Biochemist: The target is a Sporulation initiation factor Spo0A-like protein from Longibaculum muris, possibly one domain of it: MFNIRKQCVINSIKEIAKREGMTVAEVQEHFRGVIEEVRTSDDPEQQAMYCKLFGRKTPTPEEFIYVLSKQTGKVRF

The starting nanobody is: DVQLVESGGGLVQPGGSLRLSCAASGDNISLYLMGWYRQAPGKQRELVATITGTGLTRYADSVKGRFTISRDNAKNTVYLQMNSLRPEDTAVYYCNALKIGIDGSSYNYWGQGTLVTVSS

Folding the sequences together gives this model.
């Protein structure tokens, strides 16, 4: 994803950081932890969806948020 | 839900040291941004230090070089080592655990606080 979509996700990360009193780096690190938990999840439904969306790769926090936002907003962890 | 219990507060002379502990239960804190905040009487609560699940730390300018936040995954516990204490460090210290969902919702938990008094 290029300019506008990436910028929308970056703006969302900045908004979370400002709202919660965190740095952007802290928000990014938080989502890296979430990504690892989902990637190694024991839940077969989560594993099937993760493999469909990301294969064996580990996305960046921005890629993770972007891809999941396109899934009609129903993904939960 | 996460329950947080602080301990280690007390009375100490200026220049002294204290170590605060925050024991968590109900969930694994590895997915939480853990933090220490403090509130002196009549003042707003302020950030002291944070630590991510991966170990990235941040400190308020007023405590840099004197305070160290750390975590022990085996004990599900976060610590605040406070050295070179000053009277202005007197406050109730609170432990905080924060997790943010991908939809922007937050799950935010606080302990009951532990009093630190720095006085000669």
């Amino acid at each position: 994803m290029f300019n506008i979509r990436k910028q929308c996700v970056i703006n969302s990360i900045k908004e979370i950081a400002k709202r919660e009193g965190m740095t952007v780096a802290e928000v990014q690190e938080h989502f890296r932890g979430v990504i690892e938990e989902v990637r190694t999840s024991d839940d077969p439904e989560q594993q099937a969806m993760y493999c469909k969306l990301f294969g064996r790769k580990t996305p960046t926090p921005e890629e993770f948020i972007y891809v999941l936002s396109k899934q009609t907003g129903k993904v939960r962890f | 839900d996460v329950q947080l219990v602080e301990s280690g507060g007390g009375l100490v002379q200026p220049g002294g040291s204290l170590r605060l502990s925050c024991a968590a239960s109900g969930d694994n804190i590895s997915l939480y941004l853990m933090g220490w905040y403090r509130q002196a009487p009549g003042k707003q609560r302020e950030l002291v230090a944070t630590i991510t699940g991966t170990g990235l730390t941040r400190y308020a300018d007023s405590v840099k070089g004197r305070f160290t936040i750390s975590r022990d995954n085996a004990k599900n516990t976060v610590y605040l080592q406070m050295n070179s204490l000053r009277p202005e460090d007197t406050a109730v210290y609170y432990c905080n655990a924060l997790k943010i969902g991908i939809d922007g919702s937050s799950y935010n938990y606080w302990g009951q606080g532990t009093l630190v008094t720095v006085s000669s």

How does it sit?

Structural biologist: Structures and binding effects here are all computed predictions, not experimental findings. With each chain numbered sequentially, CDR1 meets target Met22, Val34 and Glu37, while CDR2 faces target Glu26 and Glu29. CDR3 reaches hydrophobic target residues, including Ile16, Phe31 and Leu68.

Biochemist: Binder Gly101 grazes target Phe31, and Ser106 hydrogen-bonds to target Glu20. True or false: Gly101Lys/Ser106Tyr weakens binding.

Structural biologist: True, predicted binding is far weaker. No reliable pose emerges; either larger side chain might crowd CDR3.

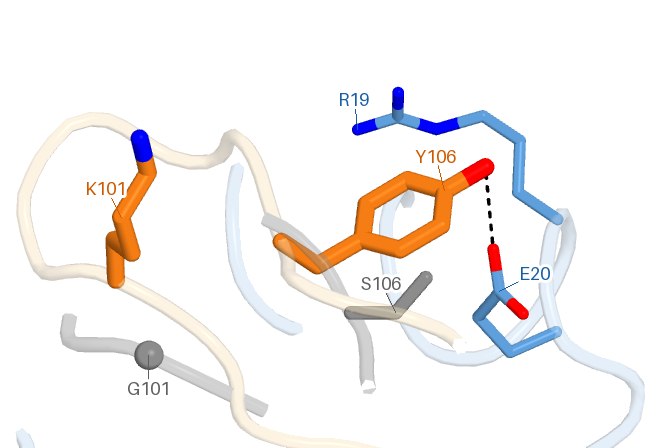
Gly101Lys/Ser106Tyr near target Arg19 and Glu20, with old side chains gray, new ones orange and target residues blue. Throughout, dashed lines are the polar contacts of just the one model drawn; some don't hold up in repeat predictions, and the text doesn't count them.

Biochemist: Binder Thr54 hydrogen-bonds to target Glu29, and Ile100 touches target Ile16 and Met22. Any penalty from Thr54Tyr/Ile100Glu/Gly101Lys?

Structural biologist: Yes, a large predicted penalty, with no dependable placement. Burying glutamate among hydrophobic residues is one possible cause.

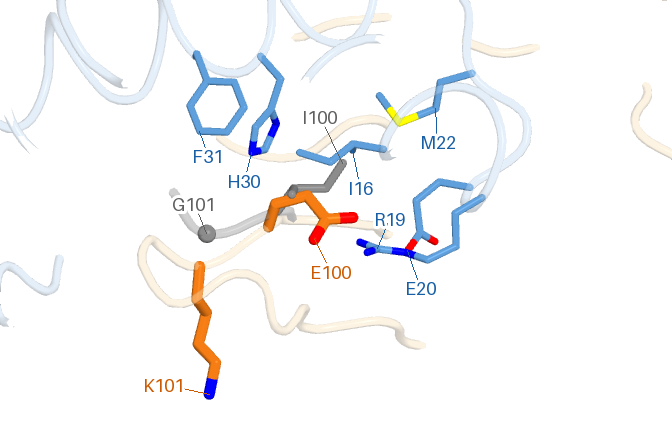
Ile100Glu/Gly101Lys overlaid on the earlier pose, near target Ile16, Met22 and Phe31.

Biochemist: Binder Asn28 lacks steady contacts, while Thr52 meets target Glu26 and Glu29. Would Asn28Arg/Thr52His strengthen the grip?

Structural biologist: Yes, modelled binding strengthens, making this the working design. Arg28 forms a salt bridge with target Glu37, and His52 keeps threonine's partners. Charge pairing plausibly helps, though neither change is isolated.

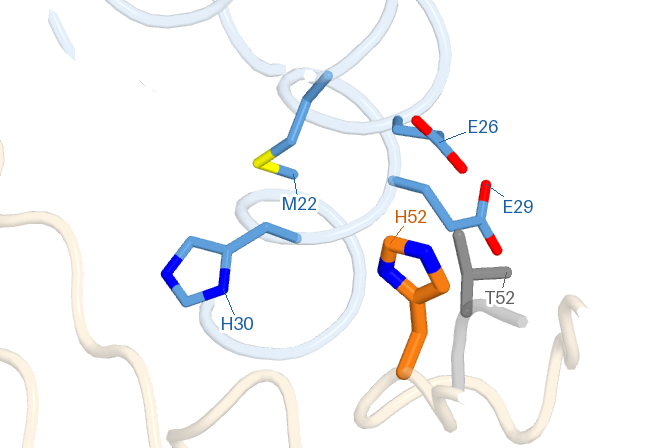
Thr52His beside target Glu26, Glu29 and His30.

Biochemist: Binder Arg58 lies against target Glu26 in a salt bridge. What's the outcome of Arg58Lys?

Structural biologist: A predicted improvement, carried forward. Lysine keeps the bridge and adds nothing, so the contacts don't explain the gain.

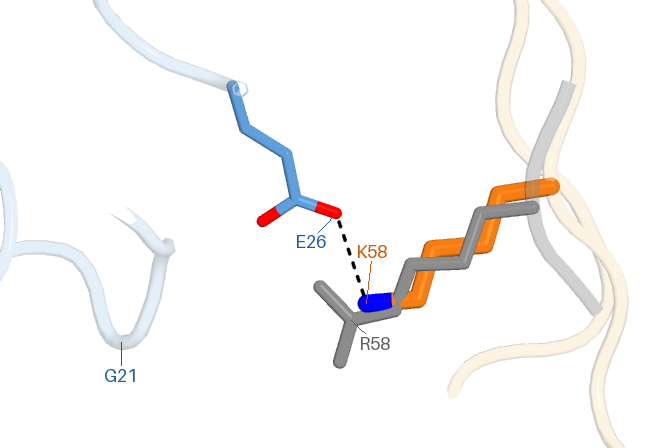
Arg58Lys with target Gly21 and Glu26.

Biochemist: Binder Thr54 now touches target Arg32 as well as Glu29. True or false: Thr54Val weakens binding.

Structural biologist: True, drastically, and the prediction finds no convincing pose. Valine is similar in size but lacks the hydroxyl, suggesting that the hydrogen bond matters.

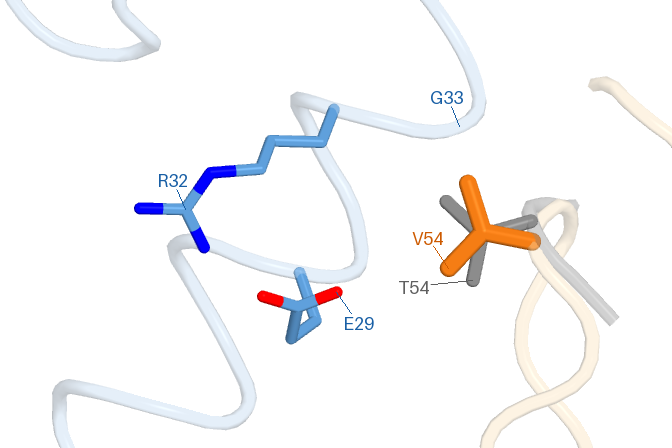
Thr54Val near target Glu29 and Arg32.

Biochemist: Binder Ser30 hydrogen-bonds to target Glu37, His52 meets target Glu26 and Glu29, and Gly101 skims target Phe31. Any penalty from Ser30Arg/His52Thr/Gly101Arg?

Structural biologist: None; it's a predicted bonus, and this becomes the working design. Arg30 adds another salt bridge to target Glu37, Thr52 meets target Glu29 and His30, and Arg101 has no steady partner. The bridge may contribute, but the changes come together.

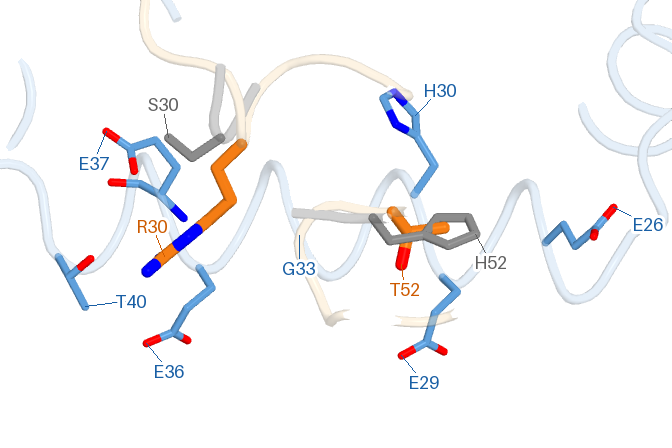
Ser30Arg/His52Thr with target Glu29, His30, Gly33 and Glu37.

Biochemist: Binder Leu33 rests on target Met22, and Ile102 on target Phe64, Ile65, Leu68 and Ser69. Binder Tyr107 has no lasting contact. Would Leu33Gln/Ile102Val/Tyr107Glu tighten the grip?

Structural biologist: No, the modelled grip weakens. Gln33 only brushes target Met22, Val102 loses target Ser69, and Glu107 stays unengaged. Poorer packing may be responsible.

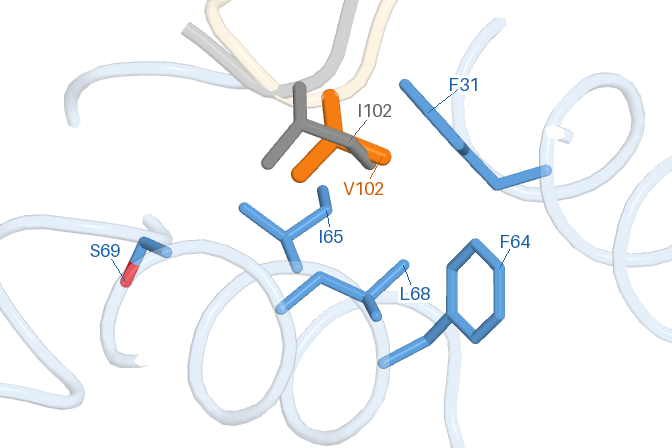
Ile102Val among target Phe64, Ile65, Leu68 and Ser69.

Biochemist: What's the outcome of just Leu33Gln/Ile102Val, from those same contacts?

Structural biologist: Again a predicted reduction, so the loss doesn't require Tyr107Glu. Gln33 reaches target Met22 here, but its polar amide probably suits methionine less well, and Val102 again misses target Ser69.

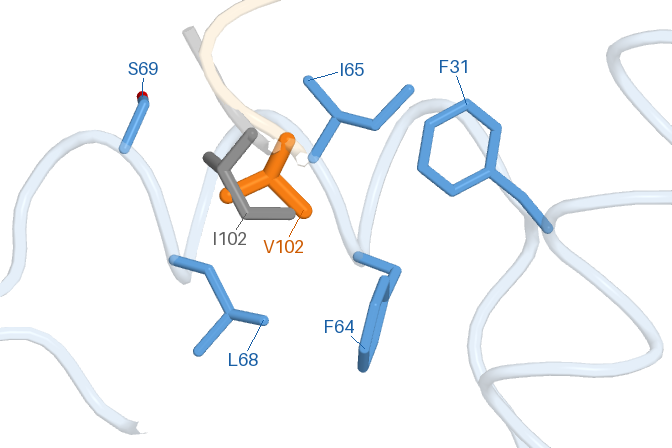
Ile102Val near target Phe31, Leu68 and Ser69.

Biochemist: Binder Arg28 pairs with target Glu37, Leu33 touches target Met22, and Arg101 is unpartnered. True or false: Arg28Asn/Leu33Phe/Arg101Gly weakens binding.

Structural biologist: True, computed binding falls sharply. Asn28 trades the salt bridge for a hydrogen bond, Phe33 meets target Met22 and Glu26, and Gly101 grazes target Phe31. Lost positive charge or added bulk could be responsible.

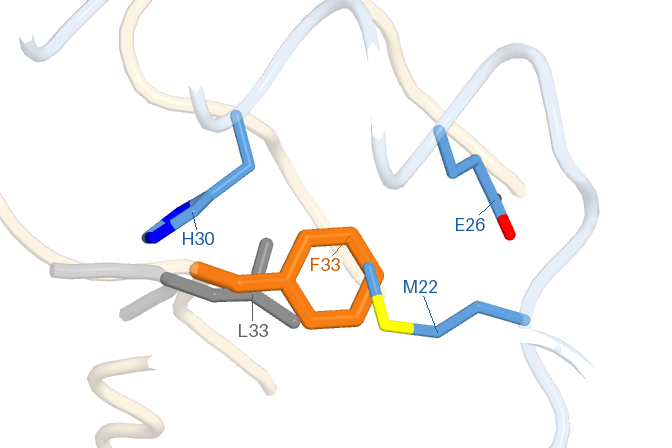
Leu33Phe beside target Met22, Glu26 and His30.

Biochemist: Binder Leu56 lies across target Glu26 and Glu29, and Gly104's backbone hydrogen-bonds to target Arg19. Any penalty from Leu56Gly/Gly104Ser?

Structural biologist: Yes, a heavy one in the model. Ser104 keeps the backbone bond while Gly56 loses contact, so removing leucine's packing is the likelier cause.

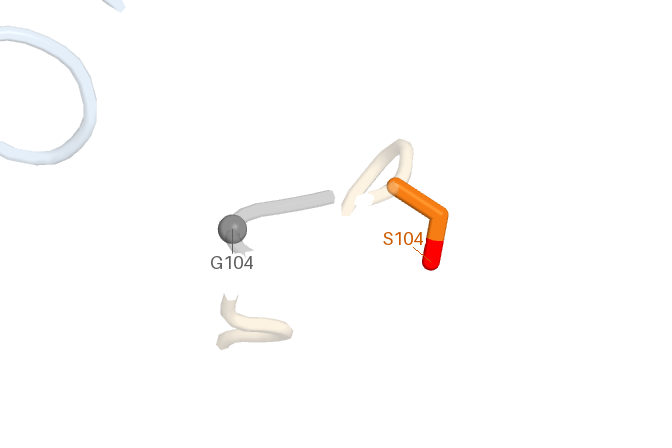
Gly104Ser, with the old binder overlaid on the new pose.

Biochemist: Binder Leu31 sits against target Val34 and Glu37. Would Leu31Val strengthen the grip?

Structural biologist: No, the predicted grip is much weaker. Valine keeps both partners, so its contacts hardly explain this. Shortening may shift the neighbouring loops, since binder Thr52 loses target His30.

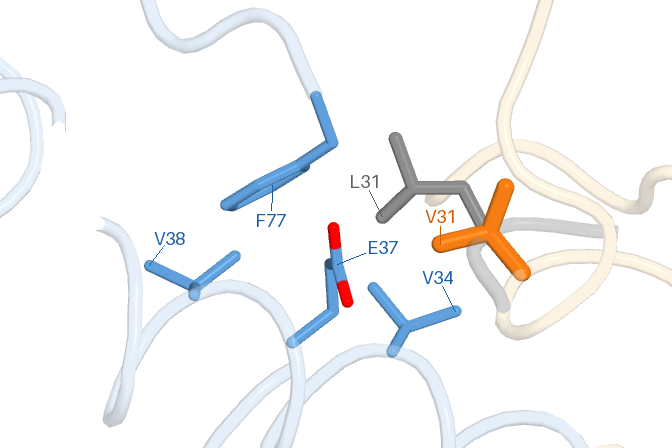
Leu31Val with target Val34 and Glu37.

Biochemist: Binder Ile100 now nestles against target Ile16, His30 and Phe31, with Leu56 still on its glutamates. What's the outcome of Leu56Lys/Ile100Leu?

Structural biologist: A large predicted reduction. Leu100 adds target Glu20 and Val27, while Lys56 loses target Glu26 and forms no salt bridge. Shape apparently matters more here than extra contacts or charge.

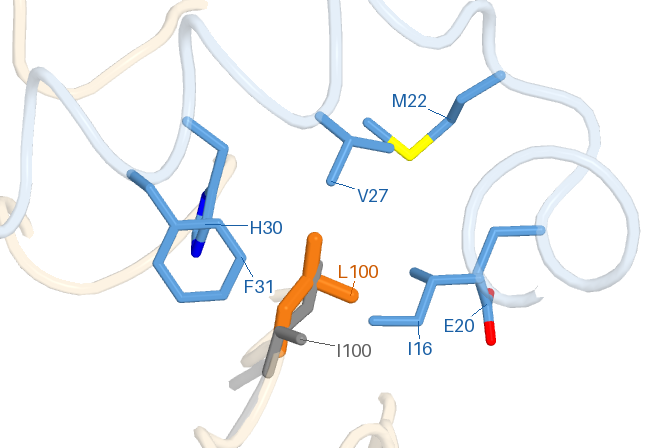
Ile100Leu among target Ile16, Glu20, Val27, His30 and Phe31.

Biochemist: Binder Thr54 and Leu56 share target Glu29, and Ser106 hydrogen-bonds to target Arg19 and Glu20. True or false: Thr54Trp/Leu56Lys/Ser106Asn weakens binding.

Structural biologist: True, this mutant is expected to bind far worse, and cannot be placed reliably. Tryptophan's bulk or disrupted hydrogen bonds might explain it.

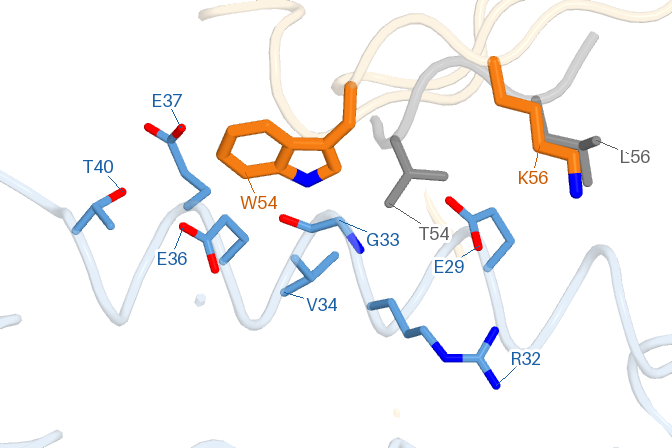
Thr54Trp/Leu56Lys near target Glu29, Arg32 and Gly33.

Biochemist: With binder Thr54 bonded to target Glu29 and Gly104 to target Arg19, any penalty from Thr54His/Gly104Tyr?

Structural biologist: Yes, a steep predicted penalty. Both hydrogen bonds survive, and Tyr104 reaches target Ser12, Ile16 and Ile65. However, binder Ile102 loses target Phe64, Ile65 and Ser69, perhaps displaced by the tyrosine.

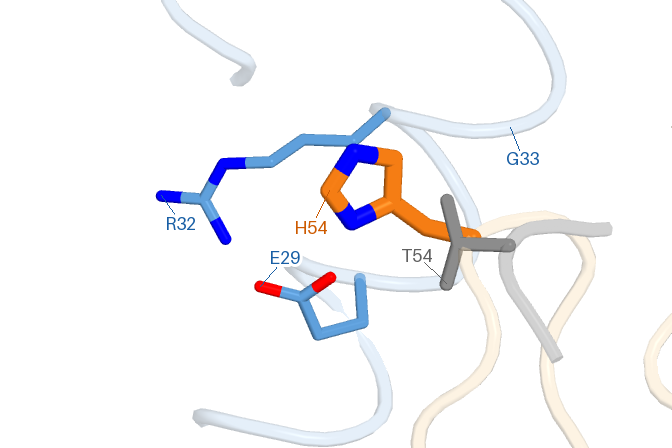
Thr54His beside target Glu29 and Arg32.

Biochemist: Would Ile100His strengthen the binder's hold on target Ile16, His30 and Phe31?

Structural biologist: No, modelled binding weakens greatly, leaving no trustworthy pose. A flat, polar ring probably fits this largely hydrophobic site poorly.

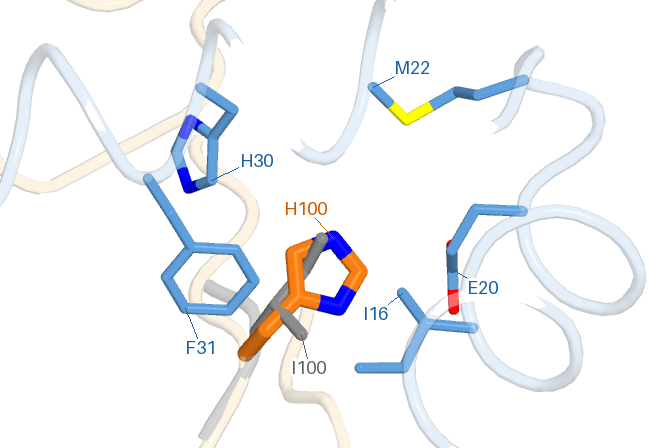
Ile100His near target Ile16, His30 and Phe31.

Biochemist: What's the outcome of Leu33Gln alone, at the contact with target Met22?

Structural biologist: A large computed reduction. Gln33 merely skims target Met22 and His30, suggesting lost hydrophobic packing. The contacts don't clearly explain why the mutants that also carry Ile102Val suffer less.

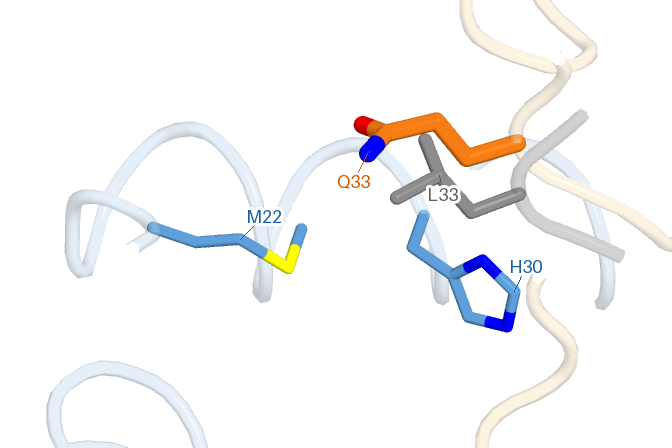
Leu33Gln with target Met22 and His30.

Biochemist: Binder Tyr32 only brushes target His30. True or false: Tyr32Arg weakens binding.

Structural biologist: True, predicted binding drops steeply, with no settled pose. So light a contact doesn't explain that; tyrosine may support the binder's own loops.

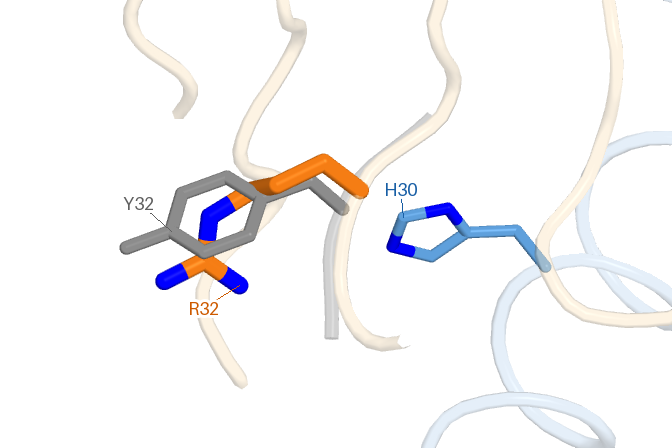
Tyr32Arg beside target His30.

Biochemist: Binder Arg30 pairs with target Glu37, Leu98 touches target Glu20, and Ile102 covers the patch around target Leu68. Any penalty from Arg30Asn/Leu98His/Ile102Gln?

Structural biologist: Yes, a severe predicted penalty. The new residues hydrogen-bond to target Glu37, Glu20 and the Val75 backbone, respectively. That seemingly cannot repay the lost salt bridge and the lost packing against target Phe64 and Ser69.

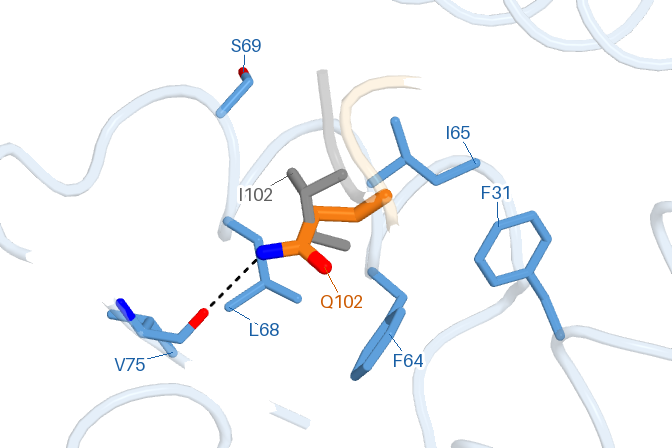
Ile102Gln among target Phe64, Ile65, Leu68 and Val75.

Biochemist: Which design is best overall?

Structural biologist: The one carrying Asn28Arg/Ser30Arg/Arg58Lys/Gly101Arg, with Thr52 restored: DVQLVESGGGLVQPGGSLRLSCAASGDRIRLYLMGWYRQAPGKQRELVATITGTGLTKYADSVKGRFTISRDNAKNTVYLQMNSLRPEDTAVYYCNALKIRIDGSSYNYWGQGTLVTVSS

It is predicted to bind far better than the start, with moderate confidence in its interface.

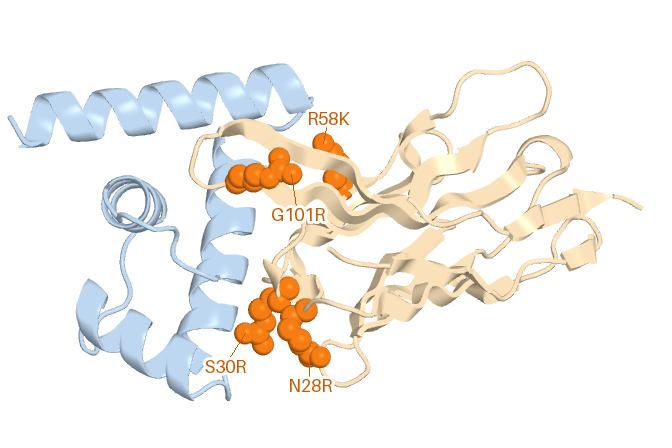
The final complex, with the target pale blue, the binder pale orange and side chains differing from the start as orange spheres.

Biochemist: What does this target want from a binder?

Structural biologist: The predictions favor well-placed positive charges: binder Arg28 and Arg30 at target Glu37, and Lys58 at target Glu26. Of these, only the lysine's benefit is isolated.

They also favor aliphatic packing from binder Leu31, Leu33, Leu56, Ile100 and Ile102, with small hydrogen-bonding side chains at Thr54 and probably Ser106. They disfavor polar replacements at binder positions 33 and 100, shortening Leu31, removing Thr54's hydroxyl and swapping Tyr32 for arginine. Extra contacts appear to be a poor trade when they disturb the existing fit.